# Mutations in a minibinder directed at a fungal EF-hand protein

The target was an EF-hand domain-containing protein from Basidiomycota, possibly a single domain of it. Its binding site comprised nonpolar side chains from several helices, bordered by loops and charged residues.

Target sequence: MSGNNAEYREAFALFDKRGTGHVPRESLGELLRSLGQNPTQAEVAELEKTVGATFSYDEFLAVLNRPDGWKPAGTADEFIKGFQVFDKAGNGFIGAGELRYVLTQLGEKMTDEEVDELLKGFPVQDGQINYHSFVRSILSQ

Starting minibinder, 65 residues: PSSAKVRRVMARHEDEYDPDVEEVLRYYLENSDDASEDELAEVLEELYDLAGFIRFLRYLYRNRR

Computed backbone of the complex, before any changes:
Amino acid sequence: MSGNNAEYREAFALFDKRGTGHVPRESLGELLRSLGQNPTQAEVAELEKTVGATFSYDEFLAVLNRPDGWKPAGTADEFIKGFQVFDKAGNGFIGAGELRYVLTQLGEKMTDEEVDELLKGFPVQDGQINYHSFVRSILSQ
Amino acid sequence: PSSAKVRRVMARHEDEYDPDVEEVLRYYLENSDDASEDELAEVLEELYDLAGFIRFLRYLYRNRR
Repeated sequence: MSGNNAEYREAFALFDKRGTGHVPRESLGELLRSLGQNPTQAEVAELEKTVGATFSYDEFLAVLNRPDGWKPAGTADEFIKGFQVFDKAGNGFIGAGELRYVLTQLGEKMTDEEVDELLKGFPVQDGQINYHSFVRSILSQ
Repeated sequence: PSSAKVRRVMARHEDEYDPDVEEVLRYYLENSDDASEDELAEVLEELYDLAGFIRFLRYLYRNRR
């Protein structure tokens, strides 16, 4: 799976909107994440310093294949522990509003519309959602 | 003040600084009874894990189209 040049070229081409062979530096983080990498915002900022105002496909490959670039996304248990921060009762449930806050504020920030669509498939019990089931359902996709 | 406490805790992770994680840590502290710096550091680690999950989730959602 790693080293699938056709997949990488296709992703790069989607961000090279004018077909110039170059992608704007500002799109570097999103492009890396589209291929399954999970860099922090600080890491993206540092990586942007290694390219000019735009970058070529070869420059992109060098960034993509950097050391530790392909760190795993994590496990269900790790993500469940993150949601446990908000579960003061320790009962496996998070308020639907608090889940929306987290989803719209962290990471790449989902929109409220995206959260609405996402949550349609998950039962709300007394205004709360089972985050164990939520995490495991997402990861089984 | 609580803002200074959050900044001290965030400084422990300067290599991975994420202003959105800092904002959520501030939200947590405002809704928690007098959390210590060690407690906040543990929460911070878990928030970075959660941020990774949400980046993956957003990727899945947007690329299913």

The binder met this site with its second and third helices. Each round mutated the running best and was compared with it. All structures and binding changes were computed, and none was measured.

## Round 1: Y27E and F53Y

The predicted interaction between the target and the Y27E/F53Y variant suffered. Binder Y27 had rested against target F86 and Y101, while binder F53 had sat among nonpolar target residues including F79, F83 and F134. Added polarity may have suited neither spot, but the variant could not be placed reliably, so the cause remained uncertain. The starting design was kept.

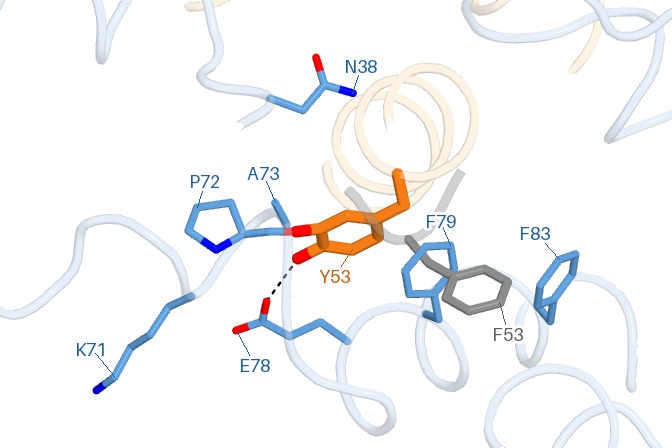
F53Y near target E78, F79 and F83, with the old side chain in gray, the new one in orange and target residues in blue. Throughout, dashed lines are the polar contacts of just the one model drawn; some don't hold up in repeat predictions, and the text doesn't count them.

## Round 2: S32M and Y59W

The modelled outcome of S32M and Y59W for engagement of the target was a loss. Binder loop position 32 only grazed target K88 with either side chain. On helix 3, Y59 had touched target R33 and hydrogen-bonded to the S34 backbone, whereas W59 lay against target W70. Binder F53 and F56 also lost contact with target F134 and L139, respectively, suggesting a disturbance along the helix. Neither mutation was retained.

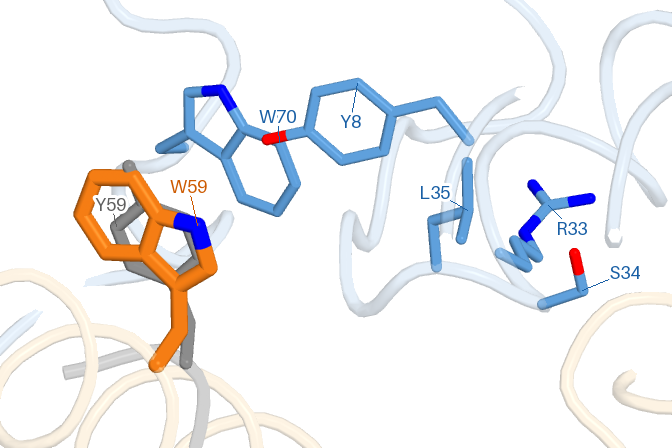
Y59W with target R33, S34 and W70.

## Round 3: Y48R and R58V

Y48R and R58V left the design a stronger predicted binder. On helix 3, R48 reached target Q41, where tyrosine had made no lasting contact. V58 still lay against target E108 and M110, but gave up the arginine's contact with K109 and its salt bridge and backbone hydrogen bond to E108. Those polar bonds were apparently dispensable, although the gain could not be assigned to either mutation alone. The variant became the running best.

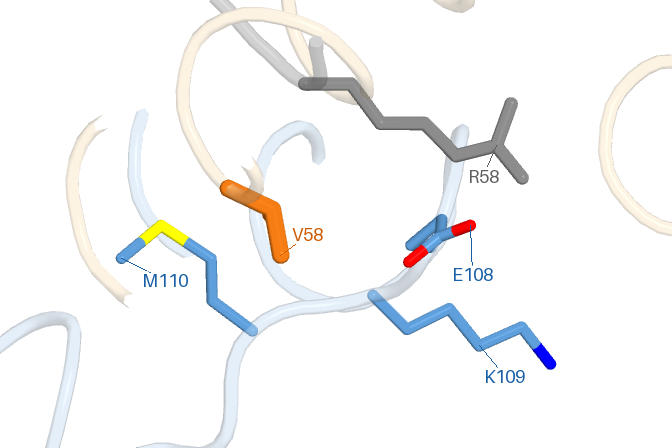
R58V beside target E108, K109 and M110.

## Round 4: D20N and L60R

What D20N and L60R did to computed binding was weaken it. On binder helix 2, N20 replaced a salt bridge to target K109 with a hydrogen bond. On helix 3, L60 had brushed target I138, whereas R60 met Q141. Either the lost charge pairing or a new charge beside a nonpolar surface could have been responsible. Both mutations were discarded.

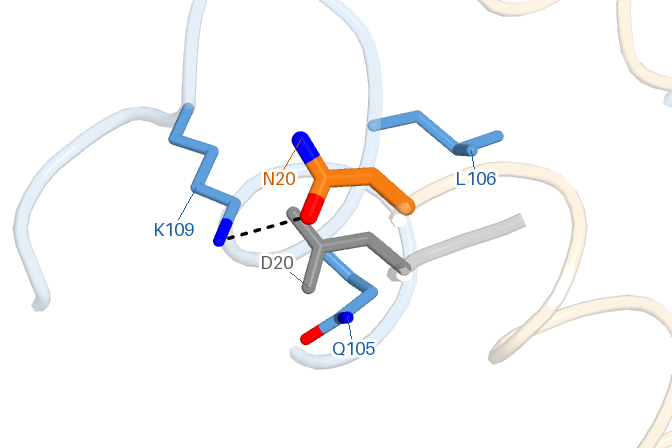
D20N near target Q105, L106 and K109.

## Round 5: I54F and Y61V

When I54F and Y61V were tried, modelled binding to the target rose. Both sat on binder helix 3. F54 kept the contacts with target V102 and L103 and exchanged L106 for F83, while V61 kept target M110 and E114 and added L118. Together they plausibly fitted the nonpolar surface more closely.

Contacts on helix 2 also changed: binder D20 lost its salt bridge to target K109, E23 gained target L106 and a hydrogen bond to the G107 backbone, and Y27 reached target V102. Both mutations joined Y48R and R58V in the running best.

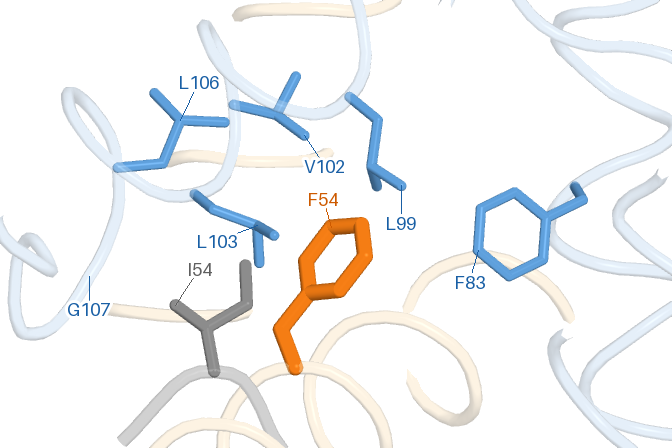
I54F among target F83, V102, L103 and L106.

## Round 6: D15I and E46A

The predicted interaction between the target and the D15I/E46A variant suffered greatly. Binder loop position 15 had no stable target contact before or after. E46, on helix 3, had lain along target K81 and V85, which alanine scarcely reached, and binder E23 lost its hold on target L106 and G107. The shorter side chain at 46 offered the more direct explanation, though an effect of D15I could not be excluded. The running best was unchanged.

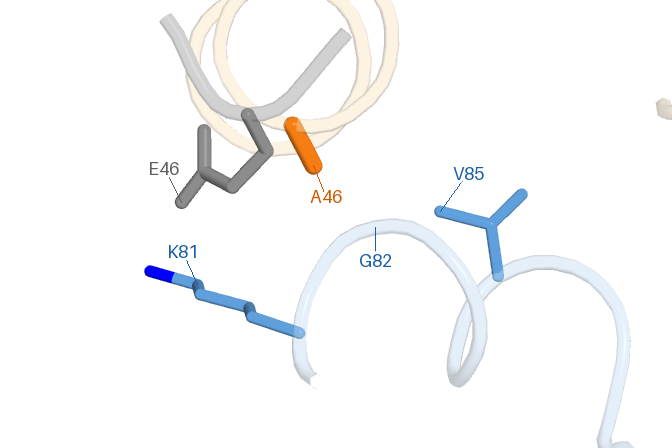
E46A opposite target K81, G82 and V85.

## Round 7: N31W and F53Y

The computed outcome of N31W and F53Y was a large loss of engagement. Binder N31, on helix 2, had only skimmed target K88; W31 contacted F86 and K88 and hydrogen-bonded to E98. Binder Y53, however, left target F83, F134, V135 and I138 to hydrogen-bond with E78, and the pose changed. Together with round 1, this suggested that the nonpolar pocket disfavored a hydroxyl group, although F53Y was never tested alone. The variant was set aside.

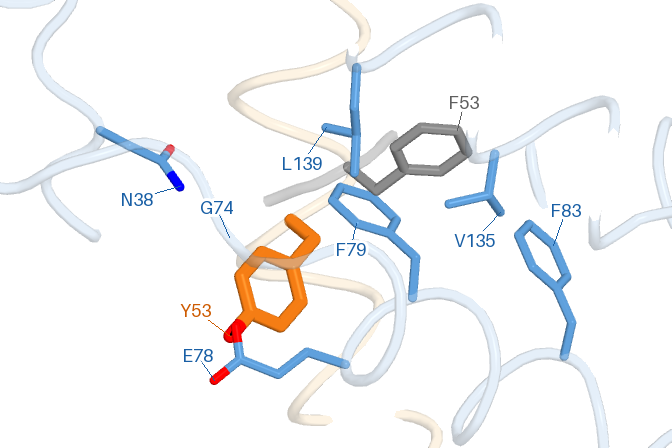
F53Y with target G74, E78, F79 and F83.

## Round 8: D49N and V61K

D49N and V61K left the design a far weaker predicted binder. On helix 3, N49 removed a negative charge near target E78 and hydrogen-bonded to its backbone, while K61 formed a salt bridge with target E117 but lost L118. The binder moved, separating its F54, L57 and V58 from target F83, L103 and M110, respectively. The new polar bonds seemingly could not repay the lost nonpolar packing, and neither mutation was kept.

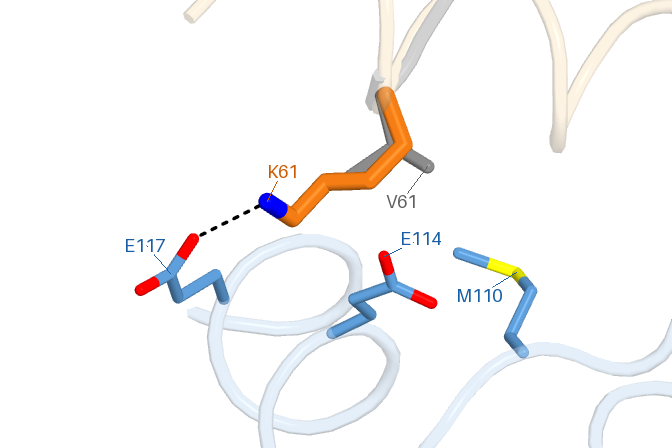
V61K near target M110, E114 and E117, with the old binder laid onto the new pose.

## Round 9: E23Q and F54I

The effect of E23Q and F54I on modelled binding was to weaken it sharply. Binder Q23 preserved the hydrogen bond to the target G107 backbone but lost L106. Restoring isoleucine at 54 removed the contact with target F83, and binder L57 parted from target L103. This agreed with a useful aromatic contact at 54 in round 5, though both comparisons included a second mutation. The running best stood.

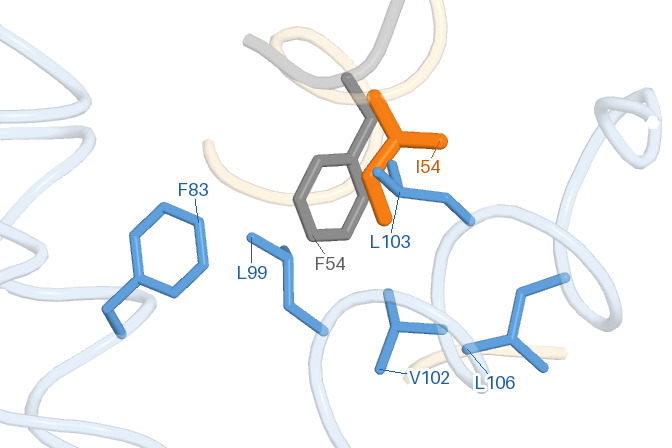
F54I among target F83, V102 and L103.

## Round 10: L50I and L57I

With L50I and L57I, predicted binding dropped steeply. On binder helix 3, L50 had contacted target G82, F83 and F86, whereas I50 touched F79 and G82. I57 retained the leucine's partners and added target M110, but the binder shifted and its Y27 lost target F86. Isoleucine branches closer to the backbone than leucine, so shape or helix preference probably mattered more than hydrophobicity. Both leucines were kept.

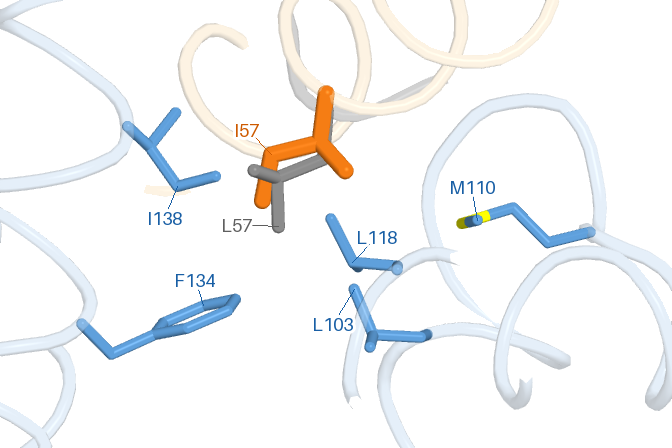
L57I surrounded by target L103, M110, L118, F134 and I138.

## Round 11: D49G and R64L

The computed interaction between the target and the D49G/R64L variant suffered severely. Binder D49 had lain against target E78, and R64, in the terminal loop, had hydrogen-bonded to the target E117 backbone. Glycine might have destabilized helix 3, and a leucine side chain cannot form hydrogen bonds, but without a dependable model of the complex these remained conjectures. The pair was dropped.

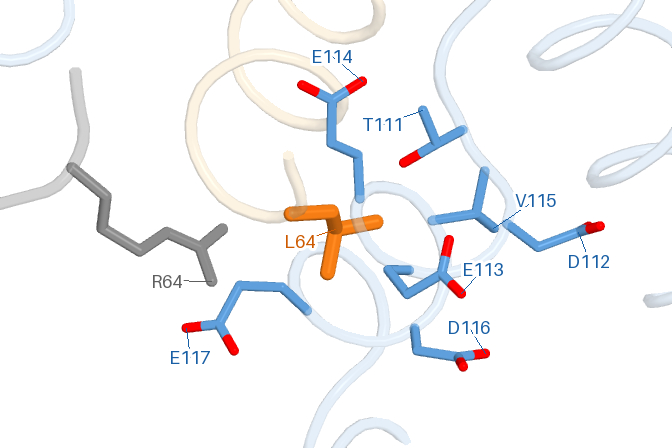
R64L near target E114 and E117, with the variant laid onto the earlier design's pose.

## Round 12: Y59D and R64G

For Y59D and R64G, the predicted outcome was a large loss of engagement. Binder Y59 had leaned on target W70, and R64 had bonded to the target E117 backbone; neither replacement held a persistent contact. The pose altered, and binder E23 released target L106 and G107. These peripheral contacts may therefore have helped to orient the binder. The running best remained as before.

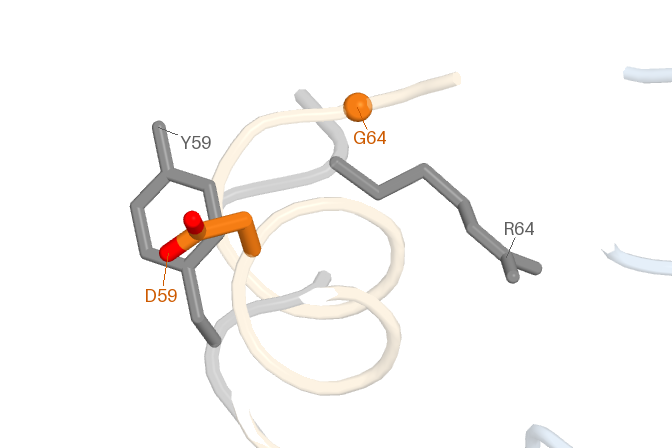
Y59D and R64G, with the old binder laid onto the new pose and no target residue near enough to draw.

## Round 13: R55A and V58A

R55A and V58A made the design a much weaker binder in the model. On helix 3, R55 had hydrogen-bonded to target N38, whereas A55 merely grazed G107 and E108. A58 still touched target E108 and M110, though with less side chain to offer. The binder settled differently and its Y27 lost target V102, perhaps because the trimmed helix was less firmly located. Neither alanine was carried forward.

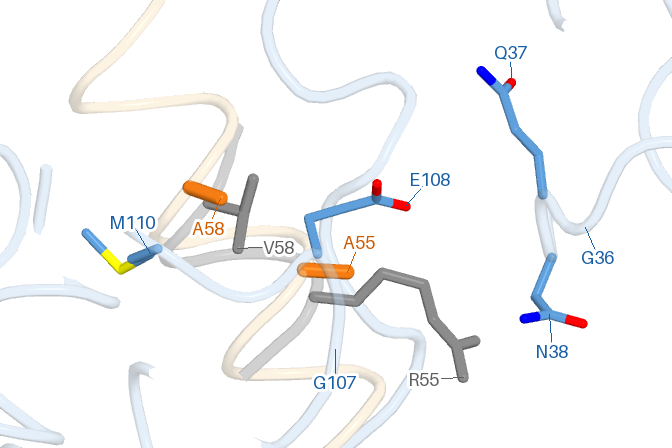
R55A and V58A with target N38, G107, E108 and M110.

## Round 14: E23H and Y27N

What E23H and Y27N did to predicted binding was weaken it greatly. Binder H23 lost the glutamate's contacts with target L106 and G107. Binder Y27 had spanned target F86, Y101, V102 and L106 while hydrogen-bonding to E98; N27 offered only a hydrogen bond to Y101. A small amide probably could not replace the ring's broad surface. The running best was retained.

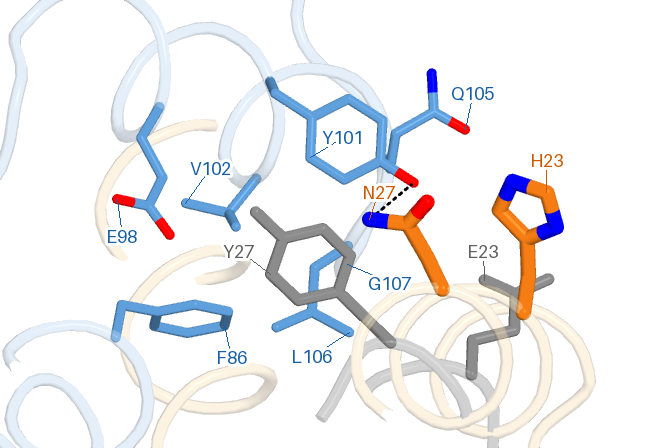
Y27N and E23H facing target F86, E98, Y101, L106 and G107.

## Round 15: D20S and R64F

When D20S and R64F were tried, computed binding fell markedly. Binder D20 had hardly reached target G107, but S20 bonded to its backbone and touched L106, contacts that binder E23 lost as the pose moved. F64 gave up the bond to target E117 and found no steady partner. The gain at 20 thus appeared to be only an exchange, leaving the loss at 64 uncompensated. Neither mutation was adopted.

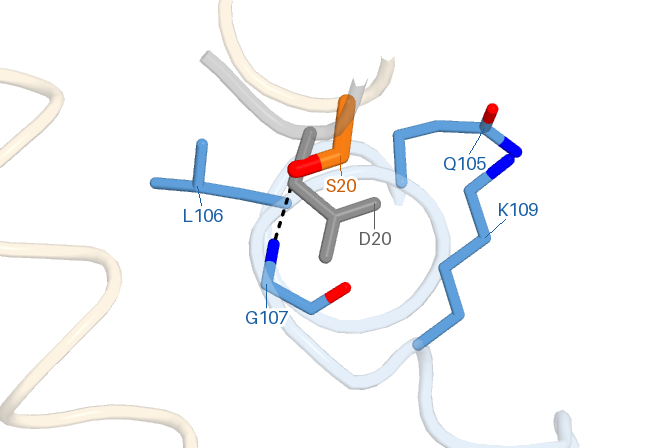
D20S beside target L106, G107 and K109, with the old binder laid onto the new pose.

## Round 16: N31A and E46F

The modelled interaction between the target and the N31A/E46F variant suffered heavily. Binder position 31 remained in marginal contact with target K88, while F46 kept target K81 but lost V85. These small changes did not fully explain so large a loss, although, as in round 6, removing an acid near K81 may have contributed. The running best did not change.

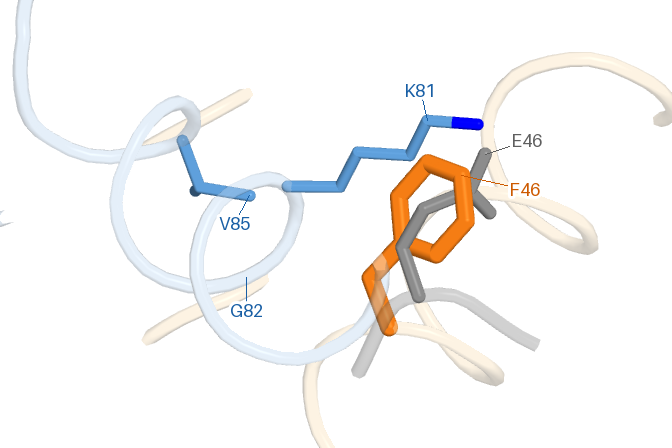
E46F opposite target K81, G82 and V85.

## The design carrying Y48R, I54F, R58V and Y61V

The best design overall emerged in round 5 and was predicted to bind far better than the start, with a confidently modelled interface.

Final sequence: PSSAKVRRVMARHEDEYDPDVEEVLRYYLENSDDASEDELAEVLEELRDLAGFFRFLVYLVRNRR

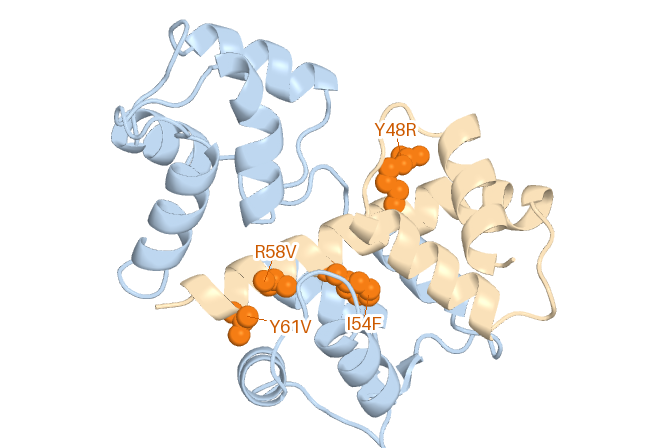
The whole final complex, with the target in pale blue, the binder in pale orange and side chains that differ from the start as orange spheres.

The predictions favored a closely fitted nonpolar face on binder helix 3: leucines at 50 and 57, phenylalanines at 53 and 54 against target F83 and its neighbors, and compact valines at 58 and 61 beside target M110. On helix 2, they favored the aromatic Y27 across target F86 and Y101, with E23 at the G107 backbone. Around this core, the preferred design placed binder E46 by target K81, R48 by Q41, R55 by N38, Y59 by W70 and R64 by E117.

Because mutations came in pairs, individual preferences remained inferences. The predictions nevertheless argued against a hydroxyl at binder position 53, isoleucines at 50, 54 and 57, positive charge at 60 or 61, and trimming the peripheral side chains. New hydrogen bonds and salt bridges did not rescue variants that surrendered packing in the nonpolar core.